# Tuning a minibinder against NrdH-redoxin

The surface of NrdH-redoxin that this binder covers combines an arginine-bearing strand, a loop with two adjacent cysteines, and a helix whose hydrophobic side chains lie among charged ones. The target comes from Planctomycetota, and the binder is a three-helix protein of 77 residues.

Target sequence: MRPALQTTLEQPTGKTNPKTESRQRPMNVILYTRRGCHLCDEAYQTLLQHGLQPTLIDIDNQNGDDSDLKQKYDCCVPVVEIDGKIRFRGKVEPILLSRLLRA

Starting binder: SAFYFLLNSLNRSEWKKILQQLQRSWKENTDWIEKNIKKSKLSEEVIKEVRKEIKEIEKLYQEDIEEIRKPLRRQAQ

Predicted structure:
Amino acid sequence: MRPALQTTLEQPTGKTNPKTESRQRPMNVILYTRRGCHLCDEAYQTLLQHGLQPTLIDIDNQNGDDSDLKQKYDCCVPVVEIDGKIRFRGKVEPILLSRLLRA
Amino acid sequence: SAFYFLLNSLNRSEWKKILQQLQRSWKENTDWIEKNIKKSKLSEEVIKEVRKEIKEIEKLYQEDIEEIRKPLRRQAQ
Repeated sequence: MRPALQTTLEQPTGKTNPKTESRQRPMNVILYTRRGCHLCDEAYQTLLQHGLQPTLIDIDNQNGDDSDLKQKYDCCVPVVEIDGKIRFRGKVEPILLSRLLRA
Repeated sequence: SAFYFLLNSLNRSEWKKILQQLQRSWKENTDWIEKNIKKSKLSEEVIKEVRKEIKEIEKLYQEDIEEIRKPLRRQAQ
């Protein structure tokens, strides 16, 4: 067994004992989006880069009661909802997201 | 978060630039939202709800800005 390249125990990882790792409940993150929206793509990547797994809702894939989503968000996506509260509309600033997650 | 750790290594001048960039970015974002509202065919009722939402987000934004500004004020003492 080669300890340098053939064992994962030898890999330096900053995540084996992260003291600043979140101790709060997993957040329920929803990203309201639409196809062809570059700002939505950026928001999605920012959320992923911060360790979140957003549920994506395409506002144009509506039937029945989902028409309220298009009515609400047609003018401006992305919209990011975290634990039932809208926290961003439009640009998701990485600095502000980091501070929100620090809580 | 590595991003938050990086923020703690900044000096006063760098903090001021970040604060200015955030405030400019916020204004650009809200101007963009208002432009799209005016172009939209949304009902007055929906527009009211969107603007109420923006006010609530603005309140959260101002709280975040204040947390960034605290270190700058302590150094001014």

All structures and binding effects here are computed estimates that await experimental confirmation. Each trial mutates the template, meaning the best design so far, and only a variant that improves on it takes its place.

## Trial 1: Phe3Tyr

All told, the Phe3Tyr variant is predicted to bind the target more strongly. In the binder's first helix, Phe3 rests against target Pro94, Ile95 and Ser98, whereas tyrosine lies against target Arg99. A ring with a polar tip may better suit this charged neighborhood. Tyr3 joins the template.

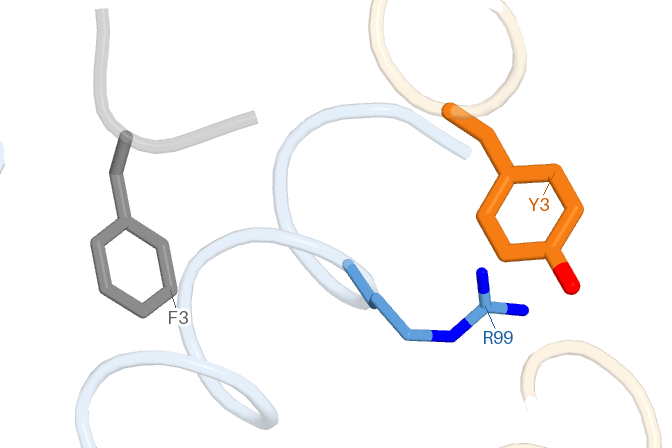
Phe3Tyr near target Arg99, with the old binder overlaid on the new pose, the old side chain gray, the new one orange and the target residue blue. These views use one predicted model apiece and draw its polar contacts as dashes; the discussion ignores those that don't recur across predictions.

## Trial 2: Ser25Leu/Val46Thr

Assuming the binder acquires Ser25Leu/Val46Thr, the complex is expected to be far less stable. Ser25, in the second helix, hydrogen-bonds to target Glu93; leucine can only touch it, and binder Asn29 stops packing against target Lys91. Position 46, in the third helix, grazes the target either way. Replacing a hydroxyl beside a carboxylate with hydrocarbon is the likelier cost, though neither mutation is tested alone.

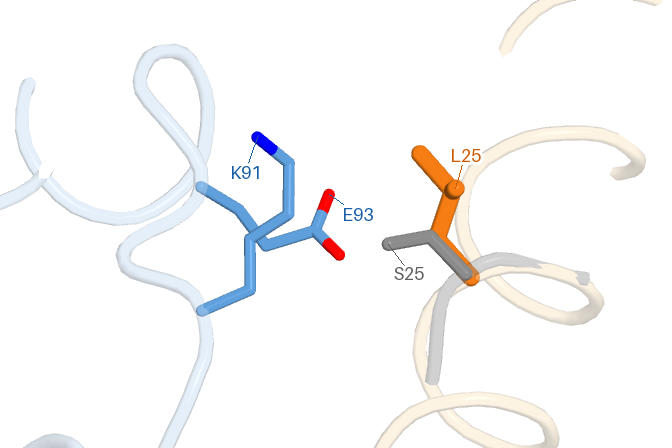
Ser25Leu with target Lys91 and Glu93.

## Trial 3: Val50Ile

Against the template, Val50Ile loses on predicted binding. Valine, in the third helix, only brushes target Lys72 and Arg89. Isoleucine reaches Arg89 properly, but binder Ile57 parts from target Ile86, and binder Ile68 from target Arg99. The added bulk may shift the rest of the helix.

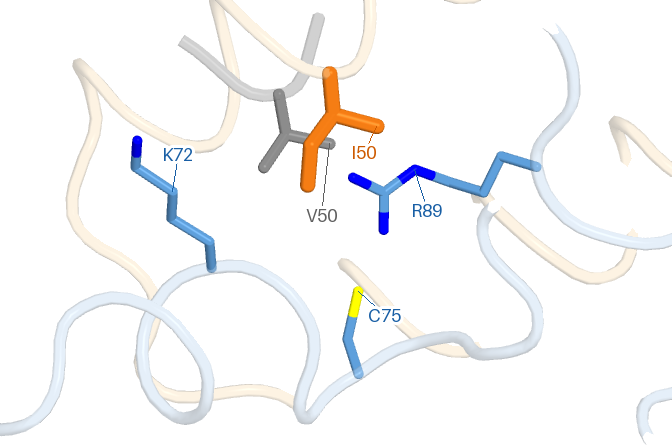
Val50Ile with target Lys72, Cys75 and Arg89.

## Trial 4: Val50Trp

Introducing Val50Trp sharply decreases the binder's predicted affinity. Unlike valine, tryptophan hydrogen-bonds to the backbone of target Lys72 and presses against that residue, Tyr73, Cys75, Cys76 and Arg89. Farther along, binder Leu60 loses target Arg87. Both enlargements at position 50 gain local contact at the expense of distant contact, suggesting that bulk here unseats the helix.

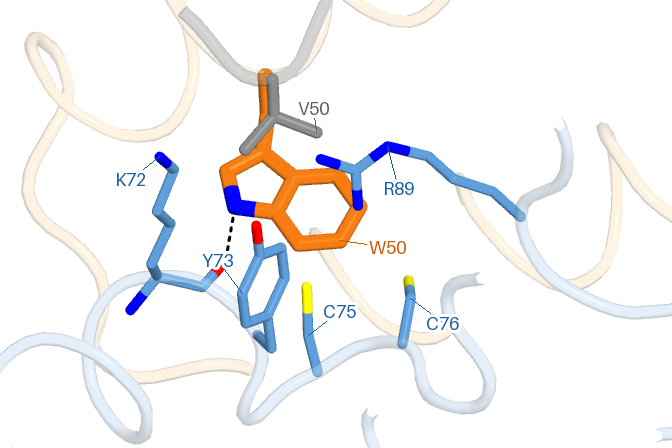
Val50Trp with target Lys72, Tyr73, Cys75, Cys76 and Arg89.

## Trial 5: Glu49Lys

Overall, the Glu49Lys variant is computed to bind more weakly. Glu49, in the third helix, makes glancing contact with target Lys72, while its replacement finds no steady partner. Charges act at a distance, so the reversal may turn a mild attraction into repulsion.

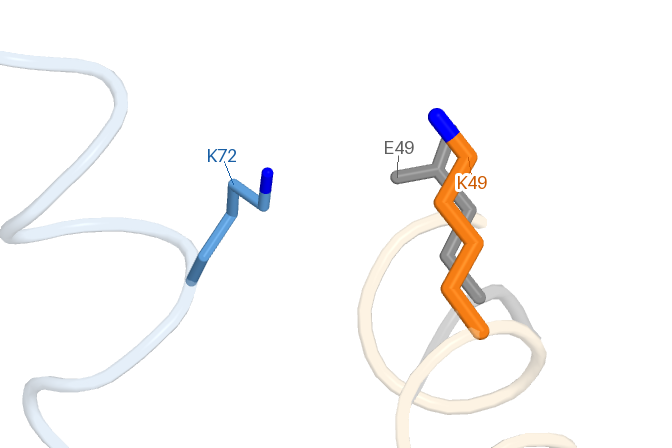
Glu49Lys with target Lys72.

## Trial 6: Asn29His/Glu53Asp

With Asn29His/Glu53Asp in the binder, the modelled complex is much less stable. Asn29, in the second helix, hydrogen-bonds to the target backbone at Arg89 and Lys91 and nestles against Gly90 and Lys91; histidine retains only the Arg89 bond. In the third helix, Glu53 forms salt bridges with target Lys72 and Arg89, while aspartate keeps the Arg89 bridge and touches Ile86. A new hydrogen bond from binder Gln21 to target Glu93 evidently cannot compensate. This trial alone cannot divide the blame.

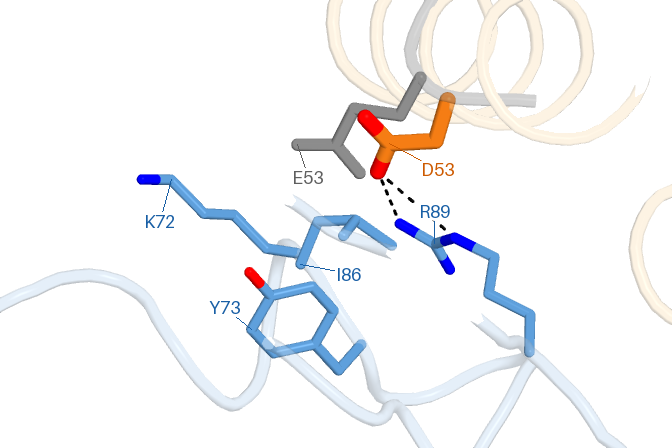
Glu53Asp with target Lys72, Tyr73, Ile86 and Arg89.

## Trial 7: Ser40Trp

Compared with the template, Ser40Trp is predicted to lose heavily on binding. Ser40 sits in the loop between the second and third helices, just within reach of target Cys75. The variant cannot be placed reliably on the target, so its contacts are unknown. There may be too little room for an indole ring.

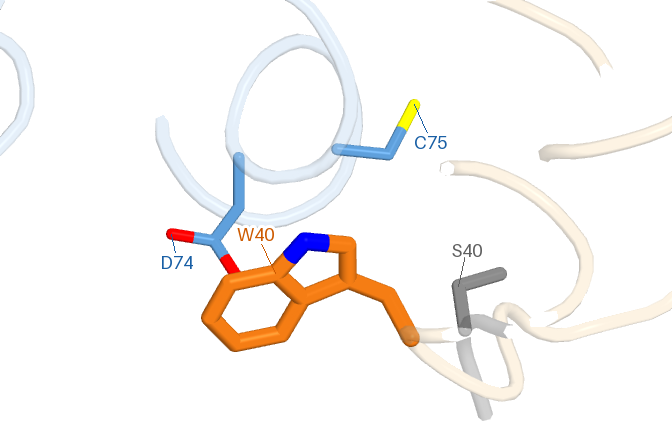
Ser40Trp overlaid on the template's pose, with target Asp74 and Cys75.

## Trial 8: Val50Asp/Ile57Leu

Putting Val50Asp/Ile57Leu into the third helix greatly lowers the computed affinity. In the template, Val50 skims target Lys72 and Arg89, and Ile57 lies across target Ile86, Arg87 and Phe88. No dependable arrangement emerges for the variant. A partly buried charge or an altered fit against the strand could be responsible, but the two cannot be separated.

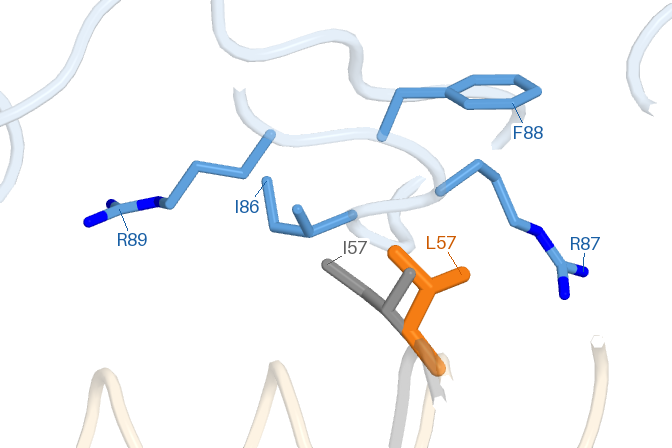
Ile57Leu overlaid on the template's pose, with target Ile86, Arg87, Phe88 and Arg89.

## Trial 9: Asn29His

On its own, Asn29His is predicted to make binding far weaker. Asparagine's hydrogen bonds to the backbone of target Arg89 and Lys91 give way to a complex too uncertain to interpret. A compact amide, able to donate and accept hydrogen bonds, probably fits this backbone in a way the larger ring cannot. This mutation could by itself account for trial 6.

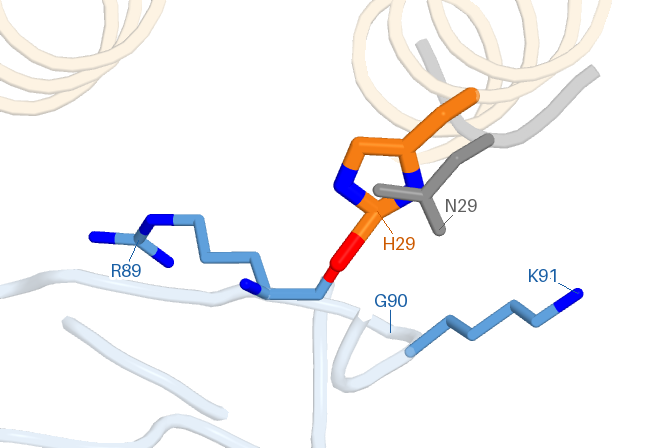
Asn29His with target Arg89, Gly90 and Lys91.

## Trial 10: Glu67Asp/Arg69Lys

If the binder takes on Glu67Asp/Arg69Lys, the complex is expected to be less stable. Late in the third helix, Glu67 leans on target Arg99, and aspartate forms a salt bridge with it. Neither residue at position 69 holds a steady target contact. Binder Ile57 loses target Ile86, but the contacts at the mutated sites do not explain the decline.

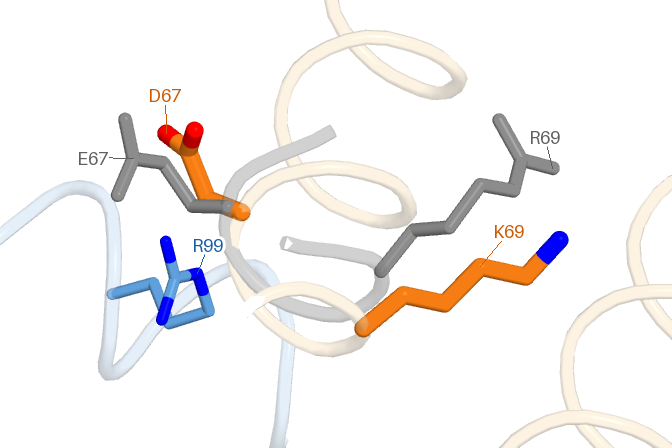
Glu67Asp/Arg69Lys with target Arg99.

## Trial 11: Leu60Gln

Against the template, Leu60Gln wins on predicted binding. Leucine, in the third helix, rests on target Arg87; glutamine hardly reaches it in this model, and binder Ile57 again loses target Ile86. These contacts do not explain the gain, although a polar amide may be more comfortable than leucine beside an arginine. The template now carries Phe3Tyr/Leu60Gln.

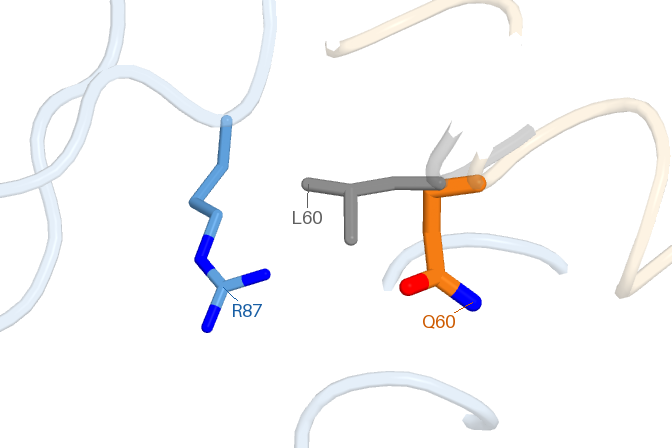
Leu60Gln with target Arg87.

## Trial 12: Val46Ile

Introducing Val46Ile leaves the predicted affinity about the same. Valine grazes target Gln71 and Lys72, and the longer isoleucine settles against Lys72, while binder Tyr3 loses a contact with target His50. These small changes may cancel or simply matter little. The template keeps Val46.

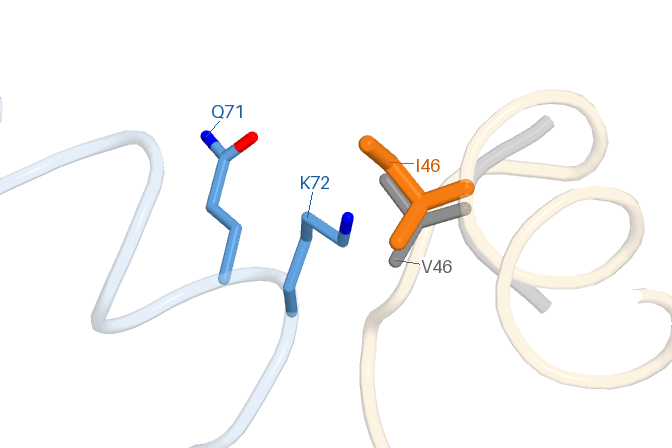
Val46Ile with target Gln71 and Lys72.

## Trial 13: Asp64Trp

All told, the Asp64Trp variant is expected to bind more weakly. Asp64, in the third helix, touches target Leu96 and forms a salt bridge with Arg99. Tryptophan covers both and target Ile95, but gives up the bridge. Binder Tyr3 and Gln60 gain contacts, while binder Leu7 and Ile18 lose Ile95. The large ring may displace existing packing around that residue.

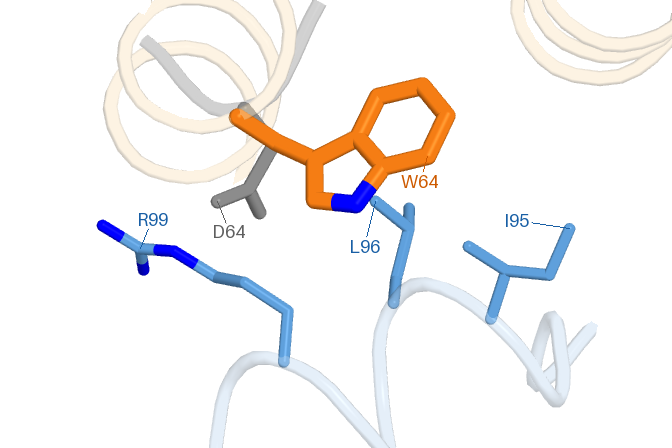
Asp64Trp with target Ile95, Leu96 and Arg99.

## Trial 14: Glu53Asp

Assuming the binder acquires Glu53Asp alone, the modelled complex is about as stable as before. The shorter acid preserves the salt bridge to target Arg89 and adds packing against it and Ile86. Either length seems to serve, which further implicates histidine in trial 6. Glu53 stays in the template.

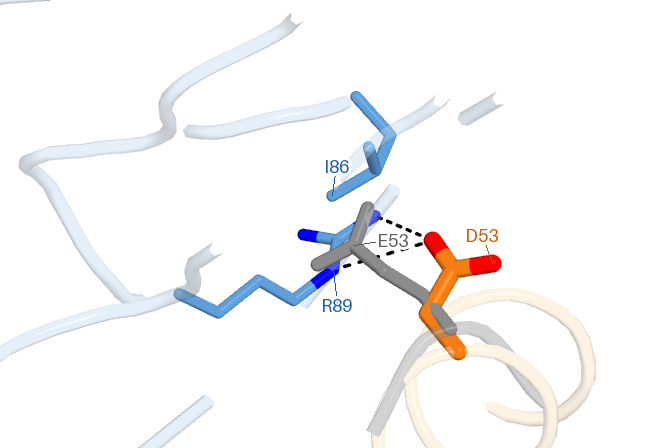
Glu53Asp with target Ile86 and Arg89, the old binder overlaid on the new pose.

## Trial 15: Tyr4Glu

Set against the template, Tyr4Glu roughly ties on predicted binding. Tyr4, in the first helix, lies against target Arg102 and hydrogen-bonds to it, whereas glutamate only skirts target Ser98 and Arg102. Either the ring contributes little or charge attraction makes up for it. The template is unchanged.

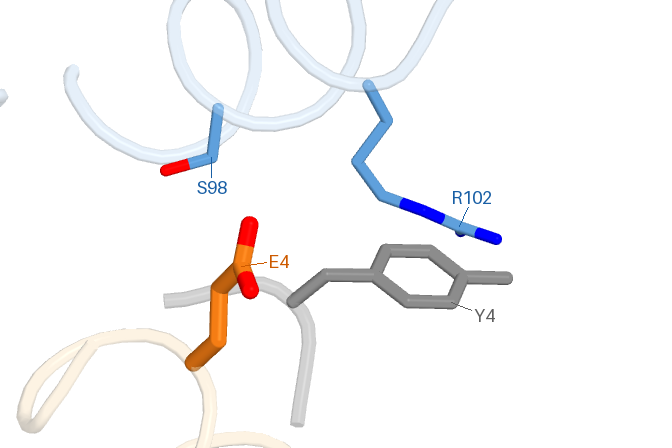
Tyr4Glu with target Ser98 and Arg102.

## Trial 16: Tyr4Asp

Introducing Tyr4Asp makes no clear difference to the computed affinity. Aspartate trades tyrosine's contacts with target Arg102 for a hydrogen bond to target Ser98. With both acids tolerated, the aromatic ring looks dispensable, though the template retains it.

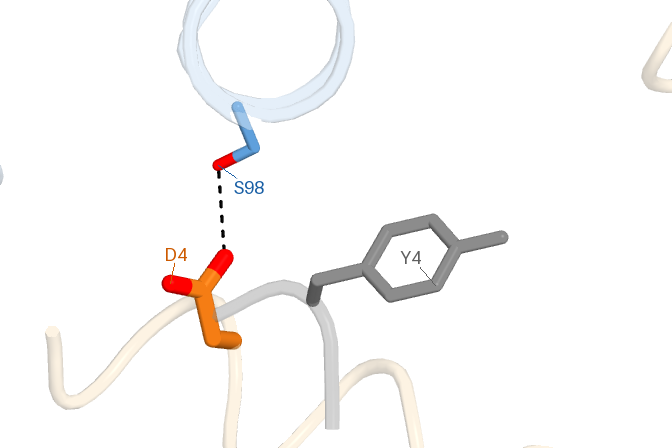
Tyr4Asp with target Ser98, the old binder overlaid on the new pose.

## Trial 17: Ser25Arg/Leu42Val

Taken as a whole, the Ser25Arg/Leu42Val variant is predicted to bind more weakly. Arginine replaces serine's hydrogen bond to target Glu93 with a salt bridge. In the binder's loop, valine keeps leucine's contact with target Cys75 but misses Gln71. Binder Ile18 and Leu22 also lose target Ile95 and Leu96, respectively. As in trial 2, a large residue at position 25 may fit poorly, but a second mutation again clouds the inference.

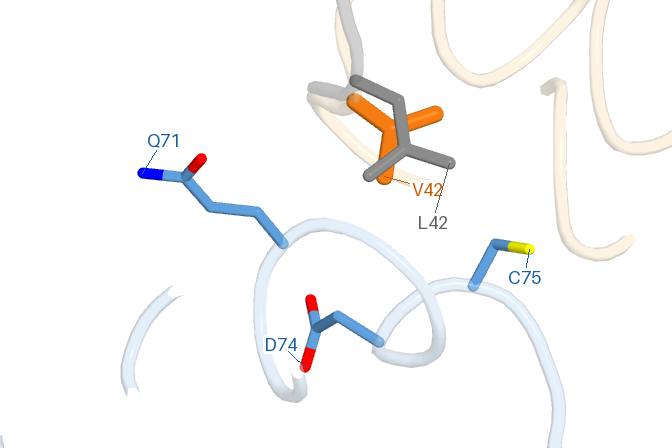
Leu42Val with target Gln71, Asp74 and Cys75.

## Trial 18: Asp64Thr/Glu67Asp

Once the binder carries Asp64Thr/Glu67Asp, the complex is expected to be more stable. Threonine gives up Asp64's salt bridge to target Arg99 and sits against target Ile95 and Leu96, while Asp67 maintains the bridge that Glu67 makes to Arg99 in the current template. Binder Tyr3 gains target Arg99 and Arg102, and binder Leu7 and Ile18 lose Ile95. Those shifts also accompany Asp64Trp, so they cannot alone explain either outcome. Threonine may fit the hydrophobic patch without tryptophan's crowding, but neither mutation is isolated. Both enter the template.

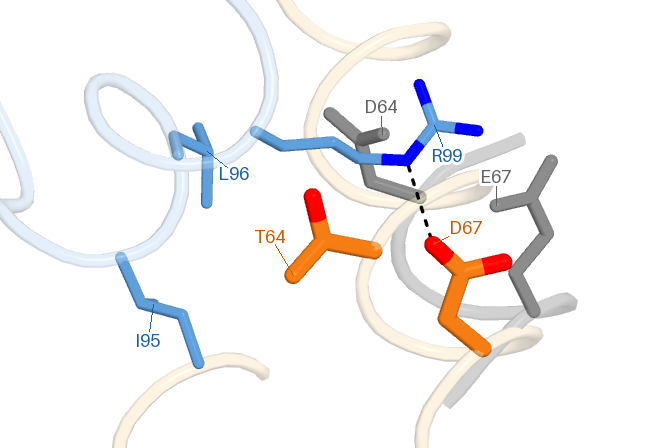
Asp64Thr/Glu67Asp with target Ile95, Leu96 and Arg99.

## The final design

The best design overall carries Phe3Tyr/Leu60Gln/Asp64Thr/Glu67Asp and is predicted to bind far better than the starting binder.

Final sequence: SAYYFLLNSLNRSEWKKILQQLQRSWKENTDWIEKNIKKSKLSEEVIKEVRKEIKEIEKQYQETIEDIRKPLRRQAQ

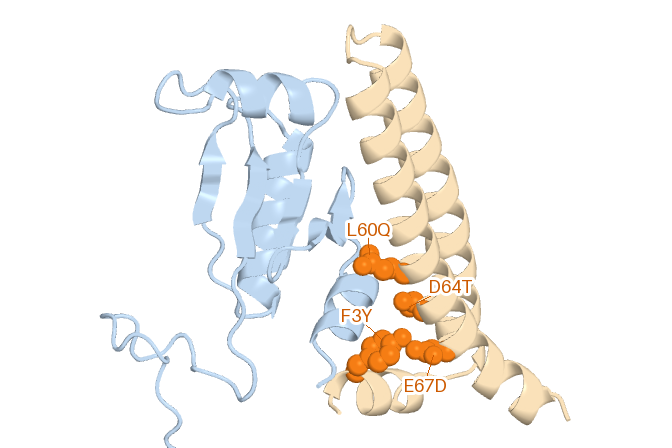
The whole final complex, with the target pale blue, the binder pale orange and the side chains that differ from the start as orange spheres.

Its interface is modelled with confidence. Binder Gln60 here hydrogen-bonds to both the backbone and side chain of target Arg87, which leucine's side chain cannot do, offering a possible reason for trial 11. Binder Glu56 and Glu63 form salt bridges with target Lys85 and Arg99, respectively.

## What this target wants from a binder

In the binder's second helix, the predictions favor compact polar side chains: most clearly Asn29 against the backbone of target Arg89 and Lys91, and probably Ser25 against target Glu93. Around them, binder Leu22 covers target Ile95, and binder Trp32 covers target Leu39 and Cys76, although neither position is tested.

Along the third helix, they favor an acid of either length at 53 for target Arg89, glutamine at 60 for target Arg87, and threonine at 64 together with aspartate at 67 for target Ile95, Leu96 and Arg99. Binder Ile57 supplies hydrophobic contact with the strand. In the first helix, tyrosine is preferred to phenylalanine at 3. Binder position 4 tolerates acids, and 46 tolerates isoleucine.

The predictions argue against histidine at binder position 29, lysine at 49, enlarging Val50, and tryptophan at 40 or 64. Across these trials, they reward matching the polarity and shape of the target's surface more than adding bulk to gain contacts.